# Redesigning a nanobody against a bAvd family protein

The target is a diversity-generating retroelement protein of the bAvd family, from Bacteroidota; the sequence may cover just one domain.

Target sequence: MDFRNLYAYQKSFELAMEIFELSKIFPKEEKYSLTDQVRRSSRSVCGNIAEAYRKRIYPNHFISKLTDSDAENSETNVWLEFALKCDYISKDSYDALLLKNIEIGKLINYMVSNPQKFGCVVGHSPKTETETEN

Starting nanobody: QVQLVETGGGLVQAGGSLRLSCATSGFPFHLINHGWYRQAPGKERELVASITLNGKTNYADSVKGRFTISRDNAKNTISLEMNSLKPDDTAVYYCNILSNSWRGFDNWGQGTQVTVSS

Co-folded model of the target and the binder:
Amino acid sequence: MDFRNLYAYQKSFELAMEIFELSKIFPKEEKYSLTDQVRRSSRSVCGNIAEAYRKRIYPNHFISKLTDSDAENSETNVWLEFALKCDYISKDSYDALLLKNIEIGKLINYMVSNPQKFGCVVGHSPKTETETEN
Amino acid sequence: QVQLVETGGGLVQAGGSLRLSCATSGFPFHLINHGWYRQAPGKERELVASITLNGKTNYADSVKGRFTISRDNAKNTISLEMNSLKPDDTAVYYCNILSNSWRGFDNWGQGTQVTVSS
């Protein structure tokens, strides 16, 4: 099983590619600012999901990287809102991307809430089991 | 590079028809609202028809009922079917992407001349 089979990964990768293509119409003045930031944050959602999956035997790392991914997904929303308010994209374009952004957030939160479904057994550790006496 | 190339203009008699085409490249066509504009000599460029990414259309009052805008996501093209043409429709026609403020993207093509004789 590979992290590329995760819906959260697939959907976030798809959105990042759409944002890459869409940001080509942003003004050249934004190349090293808004364009750079929205491309970086949207791609980081994918990277953090992949890292979380590969570290899933460590529950704290799994959750930490997924909450990092959720944060990057929220940051992407902020940059898209700036693109809307700066009149670089239409409301229709923004709404279409926002729906995908919200879906990705829900998928990440599902993984955080159901770690056992992704090969992450919460509270399982040789030292943690010994120390918790519970 | 972002490009929009207009074709299909020409000389036509009043009451006639023309179909304009806009070939686009360099951006994700399916995520973009588009419009057709025109500019007559000595006049400002005006939006005559628009179509959203969802296929919703709007028309200037002067062309409503005579012009039809359409889009083809498979070919990345925007079309303007112009019927019942009037001499007042004489202009250079441009296609462009639309922003939230109905202003065109700042990378205009050469346009295509439409001339309607009486």

The site comprises helical stretches around the target's Glu18 to Ile25 and Lys91 to Leu97, and a loop from Asp87 to Ser90. Numbering is sequential along each chain, not by antibody convention.

All structures and binding effects here are computed, not measured. Each round changes the nanobody and is compared with the parent sequence, the best design so far.

## Round 1: Asn33His

Would Asn33His hurt how this binder sticks to the target?

Result: Yes, it is predicted to hurt badly. In CDR1, Asn33 hydrogen-bonds to the target's Asp92, whereas the histidine variant finds no reliable placement. A rigid, mostly neutral ring may suit this carboxylate poorly. The parent stays.

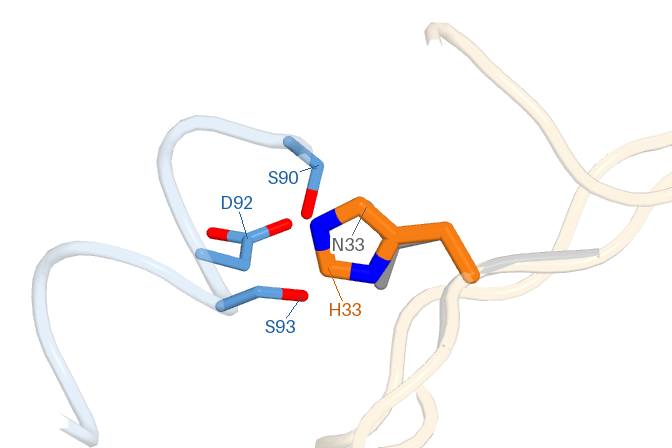
Asn33His overlaid on the parent's pose near target Ser90, Asp92 and Ser93, with the old side chain gray, the new orange and target residues blue. Dashes in these pictures mark polar contacts in a single prediction; the text goes by what most predictions agree on, which may be fewer bonds.

## Round 2: Leu53Ala and Phe105Ala

After Leu53Ala and Phe105Ala, does binding go down?

Result: Yes, predicted binding falls sharply. Leu53 in CDR2 rests against the target's Asp92 and Ser93, and Phe105 in CDR3 against its Ile25. With two alanines, no convincing complex forms. Lost nonpolar surface is a plausible cause, though either change could be responsible. Neither is kept.

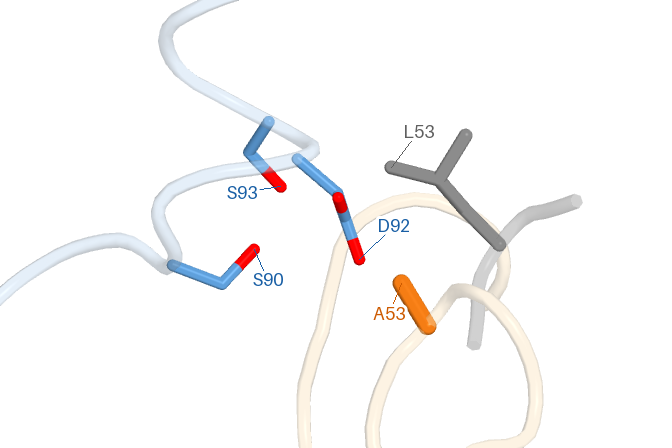
Leu53Ala near target Ser90, Asp92 and Ser93.

## Round 3: Leu53Ser

Does Leu53Ser raise, lower or preserve binding?

Result: It greatly lowers predicted binding and is dropped. Changing this leucine alone leaves the pose uncertain. Although the target's Asp92 and Ser93 are polar, they seem to need leucine's bulk against them more than a small hydroxyl.

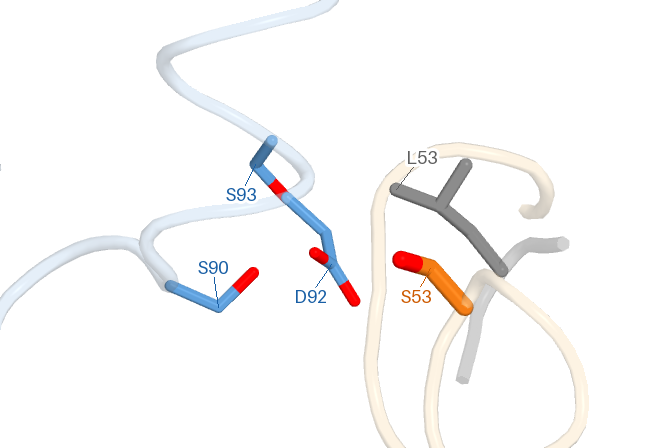
Leu53Ser near target Ser90, Asp92 and Ser93.

## Round 4: Asn33Arg

If we introduce Asn33Arg, should the binder improve?

Result: Yes, a large improvement is expected, and this becomes the parent sequence. Asparagine's hydrogen bond to the target's Asp92 becomes a salt bridge, and arginine also lies against target Ser90. Its reach and positive charge probably supply what histidine cannot. The binder's Asn100 also gains contact with the target's Leu84 and Ser90, plus a hydrogen bond to the Lys91 backbone.

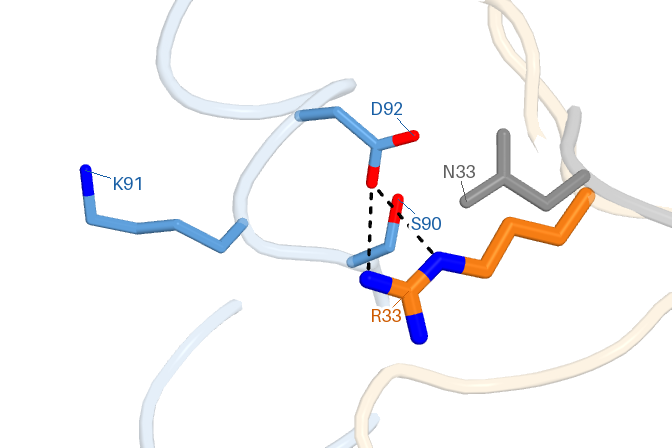
Asn33Arg near target Ser90, Lys91 and Asp92.

## Round 5: Ser99Arg and Arg103Asn

Do Ser99Arg and Arg103Asn cost us anything in binding?

Result: Yes, much predicted binding is lost. Both original CDR3 residues hold the target's Asp87: Ser99 by a hydrogen bond, Arg103 by a salt bridge and a bond to its backbone. Arg99 instead bonds to the target's Ile25 backbone, Asn103 makes no lasting contact, and the binder's Asn100 loses several contacts. Moving the charge apparently disrupts the network around Asp87. The parent stays.

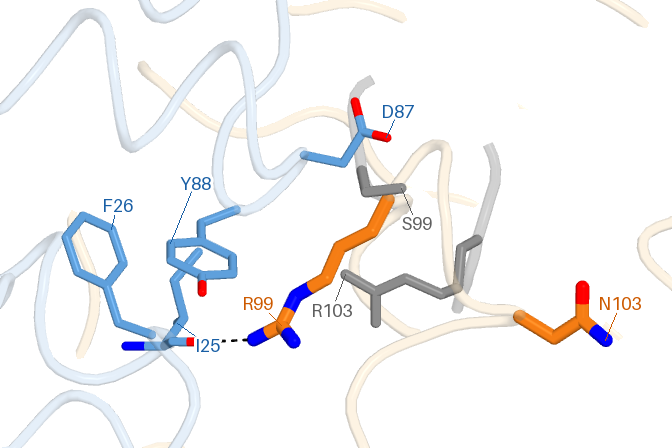
Ser99Arg and Arg103Asn near target Ile25, Phe26, Asp87 and Tyr88.

## Round 6: Pro28Arg and Ile32Leu

Are Pro28Arg and Ile32Leu likely to reinforce the interaction?

Result: No, the prediction is that they severely undermine it. In CDR1, Pro28 sits against the target's Glu21 and Leu22, while Ile32 grazes its Leu22 and Ile25. The variant has no dependable pose. Losing proline's compact ring may outweigh any attraction to nearby glutamates, but the changes cannot be separated. Both are dropped.

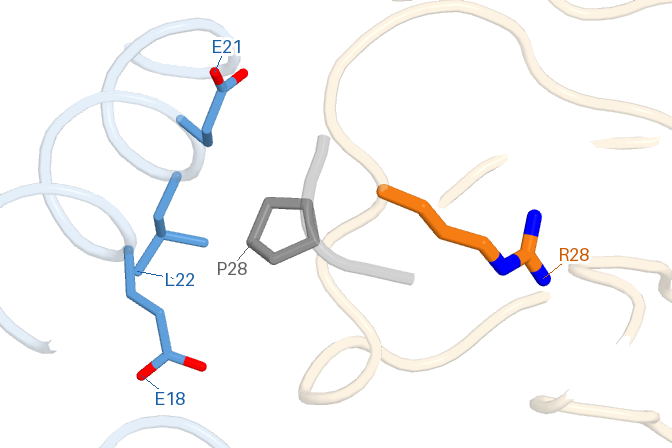
Pro28Arg overlaid on the parent's pose near target Glu18, Glu21 and Leu22.

## Round 7: Leu31Ile and Leu53Arg

Would Leu31Ile and Leu53Arg hurt binding?

Result: Yes, heavy damage is predicted. Leu31 in CDR1 touches the target's Glu18 and Leu97, and its backbone bonds to target Ser93. Altering its branching while replacing Leu53 leaves no credible complex. Even beside the target's Asp92, an added positive charge does not guarantee a gain. Neither change is kept.

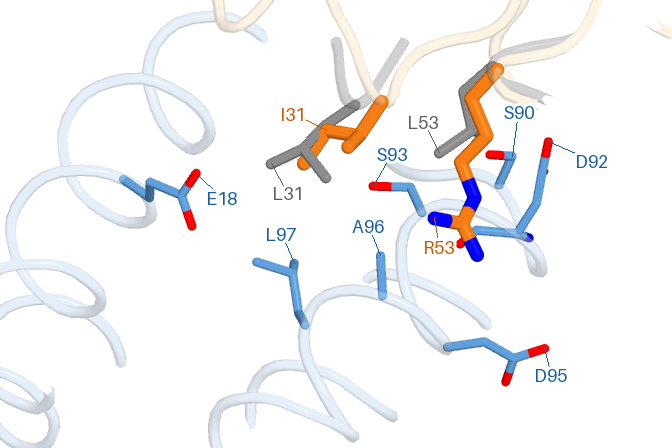
Leu31Ile and Leu53Arg overlaid on the parent's pose near target Glu18, Asp92, Ser93 and Leu97.

## Round 8: Pro28Val and Ser99Gly

Does binding go down after Pro28Val and Ser99Gly?

Result: Yes, computed binding drops steeply. Valine keeps proline's contact with the target's Glu21 but loses Leu22, which the binder's Ile32 now meets. Glycine gives up serine's hydrogen bond to target Asp87, and the binder's Arg103 loses its bond to that residue's backbone. Both changes could also loosen their loops. The parent stays.

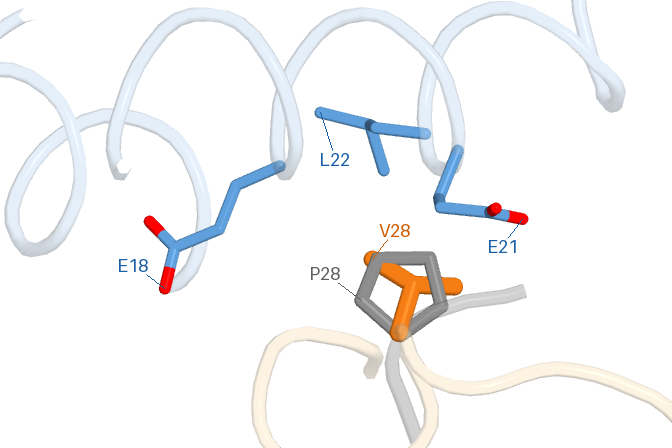
Pro28Val near target Glu18, Glu21 and Leu22.

## Round 9: Ser101Arg

Does Ser101Arg raise, lower or preserve binding?

Result: It lowers predicted binding substantially and is discarded. Ser101 in CDR3 bonds to the target's Asp87 through both backbone and side chain. Arginine keeps only the backbone bond and forms no salt bridge, while the binder's Arg103 again loses its bond to the Asp87 backbone. A short hydroxyl seems to fit here better than a long, charged chain.

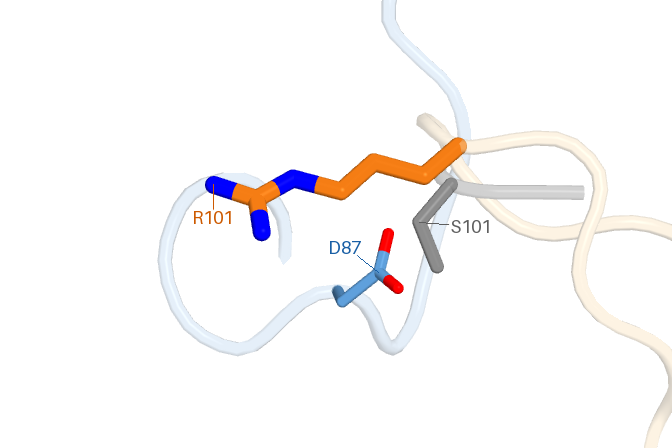
Ser101Arg near target Asp87.

## Round 10: Ile32Val and Phe105Leu

Should we expect Ile32Val and Phe105Leu to improve the binder?

Result: Yes, improvement is expected, and both enter the parent sequence. Val32, like isoleucine, only skims the target. Leu105 retains phenylalanine's contact with target Ile25 but gives up Tyr88, and the binder's Leu31 loses target Leu97. These contacts do not explain the gain, and neither change can take sole credit.

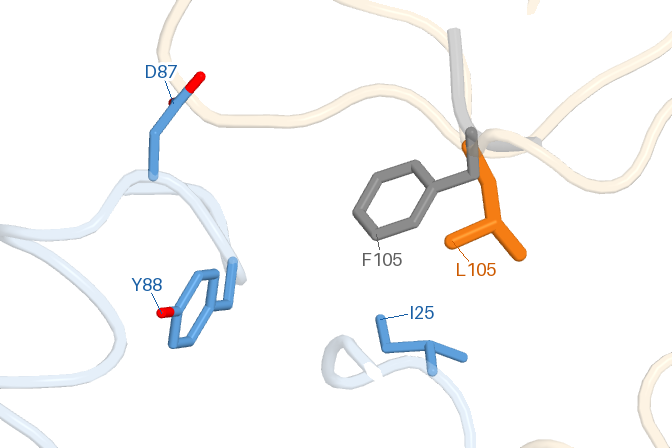
Phe105Leu near target Ile25, Asp87 and Tyr88.

## Round 11: Leu105Met

Does Leu105Met cost us any binding?

Result: No, predicted binding holds about level. Leucine nestles against the target's Ile25, while methionine only brushes Ile25 and Tyr88. This position seems to tolerate different sizeable nonpolar side chains. With no gain, leucine stays.

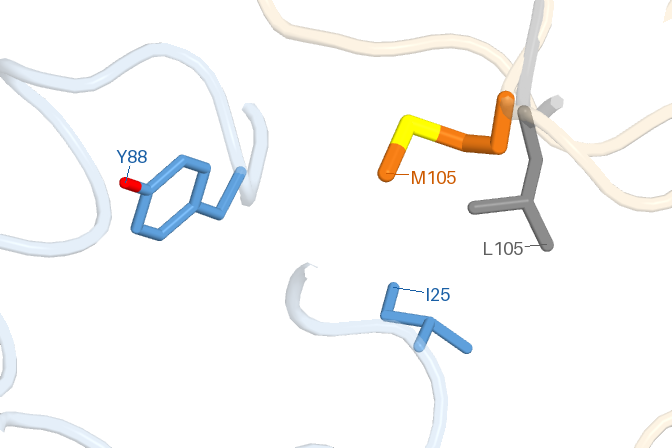
Leu105Met near target Ile25 and Tyr88.

## Round 12: His30Val and Thr52Asp

Are His30Val and Thr52Asp likely to reinforce the interaction?

Result: No, they are predicted to weaken it greatly. His30 in CDR1 hydrogen-bonds to the target's Glu18, which valine's side chain cannot do. In CDR2, Thr52 hardly meets target Asp92, and aspartate puts a like charge beside it. The lost bond and repulsion may both contribute. Neither change is kept.

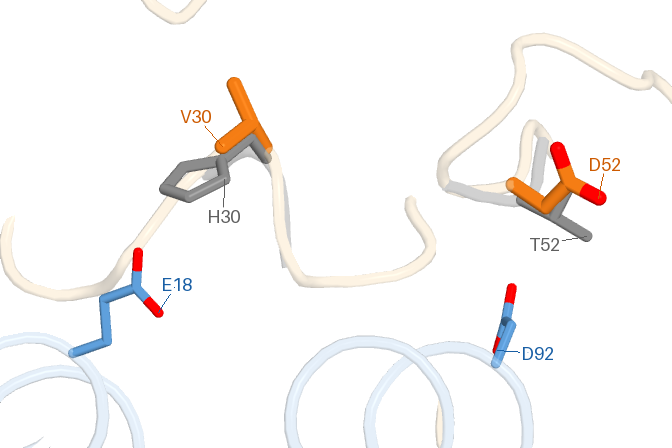
His30Val and Thr52Asp near target Glu18 and Asp92.

## Round 13: Leu53Asn and Ser101Pro

Would Leu53Asn and Ser101Pro hurt binding?

Result: Yes, they are predicted to hurt severely, and no trustworthy pose emerges. Asparagine replaces the nonpolar side chain lying on the target's Asp92 and Ser93. Proline has neither the hydroxyl nor the backbone NH that serine can offer target Asp87. Either loss could suffice, and both changes are dropped.

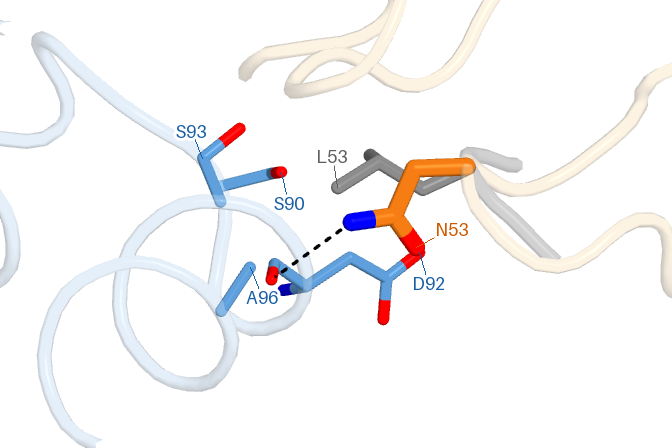
Leu53Asn near target Ser90, Asp92, Ser93 and Ala96.

## Round 14: Leu31Thr and Thr52Val

After Leu31Thr and Thr52Val, does binding go down?

Result: Yes, modelled binding falls a long way, with no well-defined complex. Threonine is shorter and more polar than the leucine resting on the target's Glu18. Thr52 makes little contact with target Asp92, so position 31 is the likelier cause, though this is untested. The parent stays.

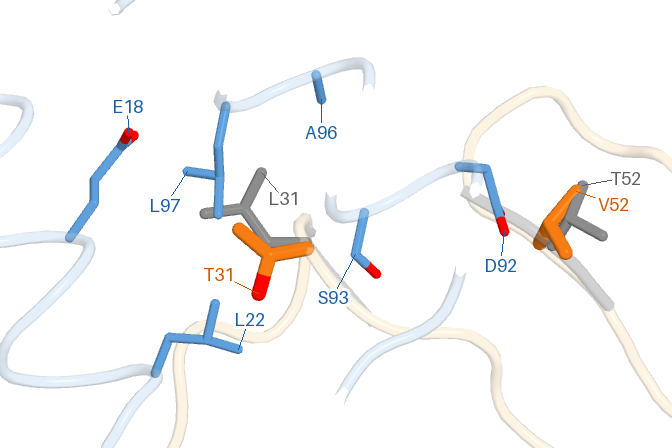
Leu31Thr and Thr52Val overlaid on the parent's pose near target Glu18, Asp92, Ser93 and Leu97.

## Round 15: Gly26Asn and Leu31Met

Do Gly26Asn and Leu31Met raise, lower or preserve binding?

Result: They lower predicted binding and are discarded. Position 26 in CDR1 remains peripheral to the target's Glu21 and Lys24. Met31 keeps the backbone bond to target Ser93 but leans on Leu97 instead of Glu18. The binder's His30 loses its bond to Glu18 and its Val2 leaves target Lys24, suggesting a looser hold on that helix.

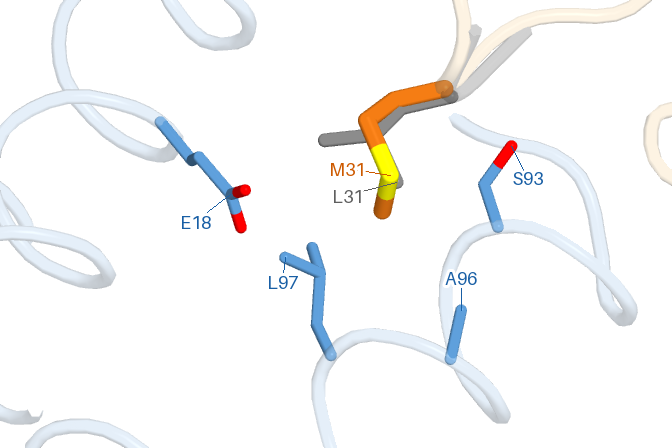
Leu31Met near target Glu18, Ser93, Ala96 and Leu97.

## Round 16: Phe27His and Arg103Ile

If we introduce Phe27His and Arg103Ile, should the binder improve?

Result: No, a large decline is expected, and the pose becomes unreliable. Histidine makes the CDR1 ring that covers the target's Ile25 more polar, and isoleucine cannot reproduce arginine's salt bridge to target Asp87. Each plausibly mismatches its partner. Neither is kept.

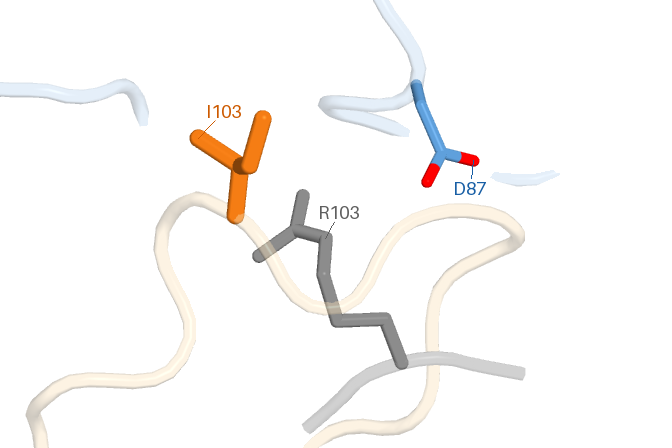
Arg103Ile overlaid on the parent's pose near target Asp87.

## Round 17: Thr52Ile and Ser99Thr

Do Thr52Ile and Ser99Thr cost us any binding?

Result: No, predicted binding rises, and both join the parent sequence. Ile52 still only grazes the target's Asp92. Thr99 preserves serine's hydrogen bond and packing with target Asp87, and the binder's framework Val2 gains contact with target Ile25. Threonine's extra methyl may steady the loop, but the gain belongs to the pair.

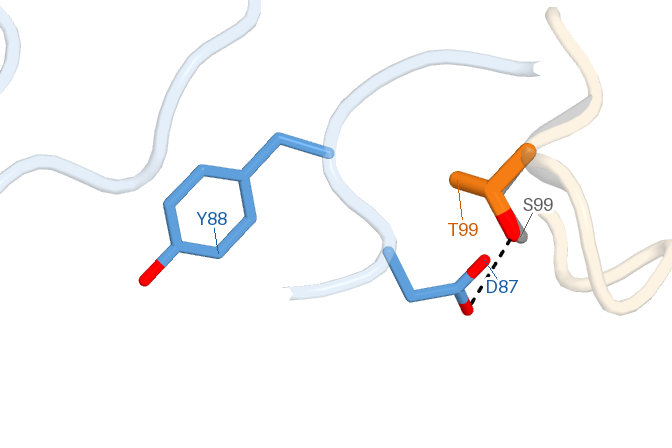
Ser99Thr near target Asp87 and Tyr88.

## Round 18: His30Tyr

Is His30Tyr likely to reinforce the interaction?

Result: No, predicted binding is left much as it is. In this parent, His30 scarcely reaches the target's Glu18. Tyrosine both bonds to it and lies against it, and the binder's Leu31 regains target Leu97. The extra contacts bring no evident benefit, so histidine stays.

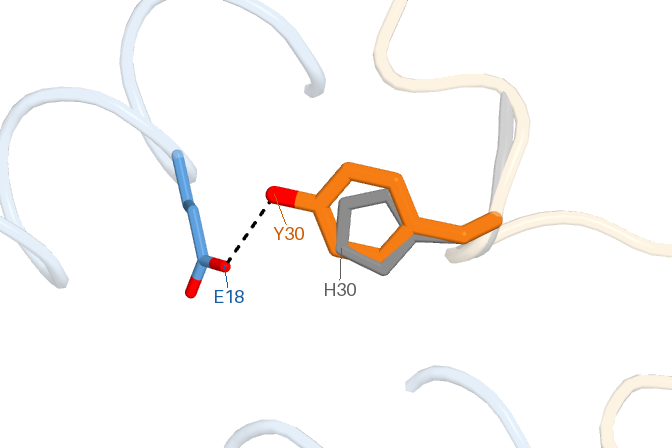
His30Tyr near target Glu18.

## The final design

The best design is the one from round 17, carrying Ile32Val, Asn33Arg, Thr52Ile, Ser99Thr and Phe105Leu. It has a confidently modelled interface and is predicted to bind far better than the start.

Final sequence: QVQLVETGGGLVQAGGSLRLSCATSGFPFHLVRHGWYRQAPGKERELVASIILNGKTNYADSVKGRFTISRDNAKNTISLEMNSLKPDDTAVYYCNILTNSWRGLDNWGQGTQVTVSS

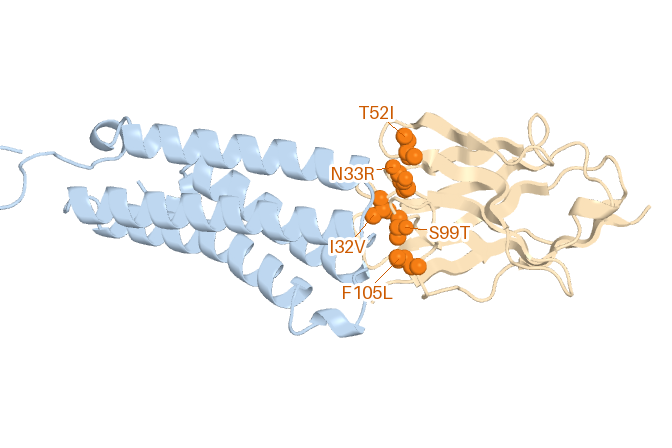
The final complex, with the target pale blue, the binder pale orange and side chains differing from the start as orange spheres.

## What does this target want from a binder?

The predictions favor specific partners for two target aspartates. Asp92 is best served by the binder's Arg33, the clearest single gain, with Leu53 packed alongside. Asp87 is held by small hydroxyl side chains at binder positions 99 and 101, the Asn100 backbone and a salt bridge from Arg103.

The target's Ile25 favors nonpolar company, supplied by the binder's Val2, Phe27, Ile97 and Leu105, with methionine tolerated at 105. Along the same helix, the predictions favor keeping binder Pro28 and Leu31, although replacements appear only in paired changes.

They argue against histidine at 33, a small polar residue at 53 and arginine at 101. Less certainly, they disfavor removing Arg103 or placing an acid at 52. On this acidic surface, positive charge appears to help only where it fits without displacing existing contacts.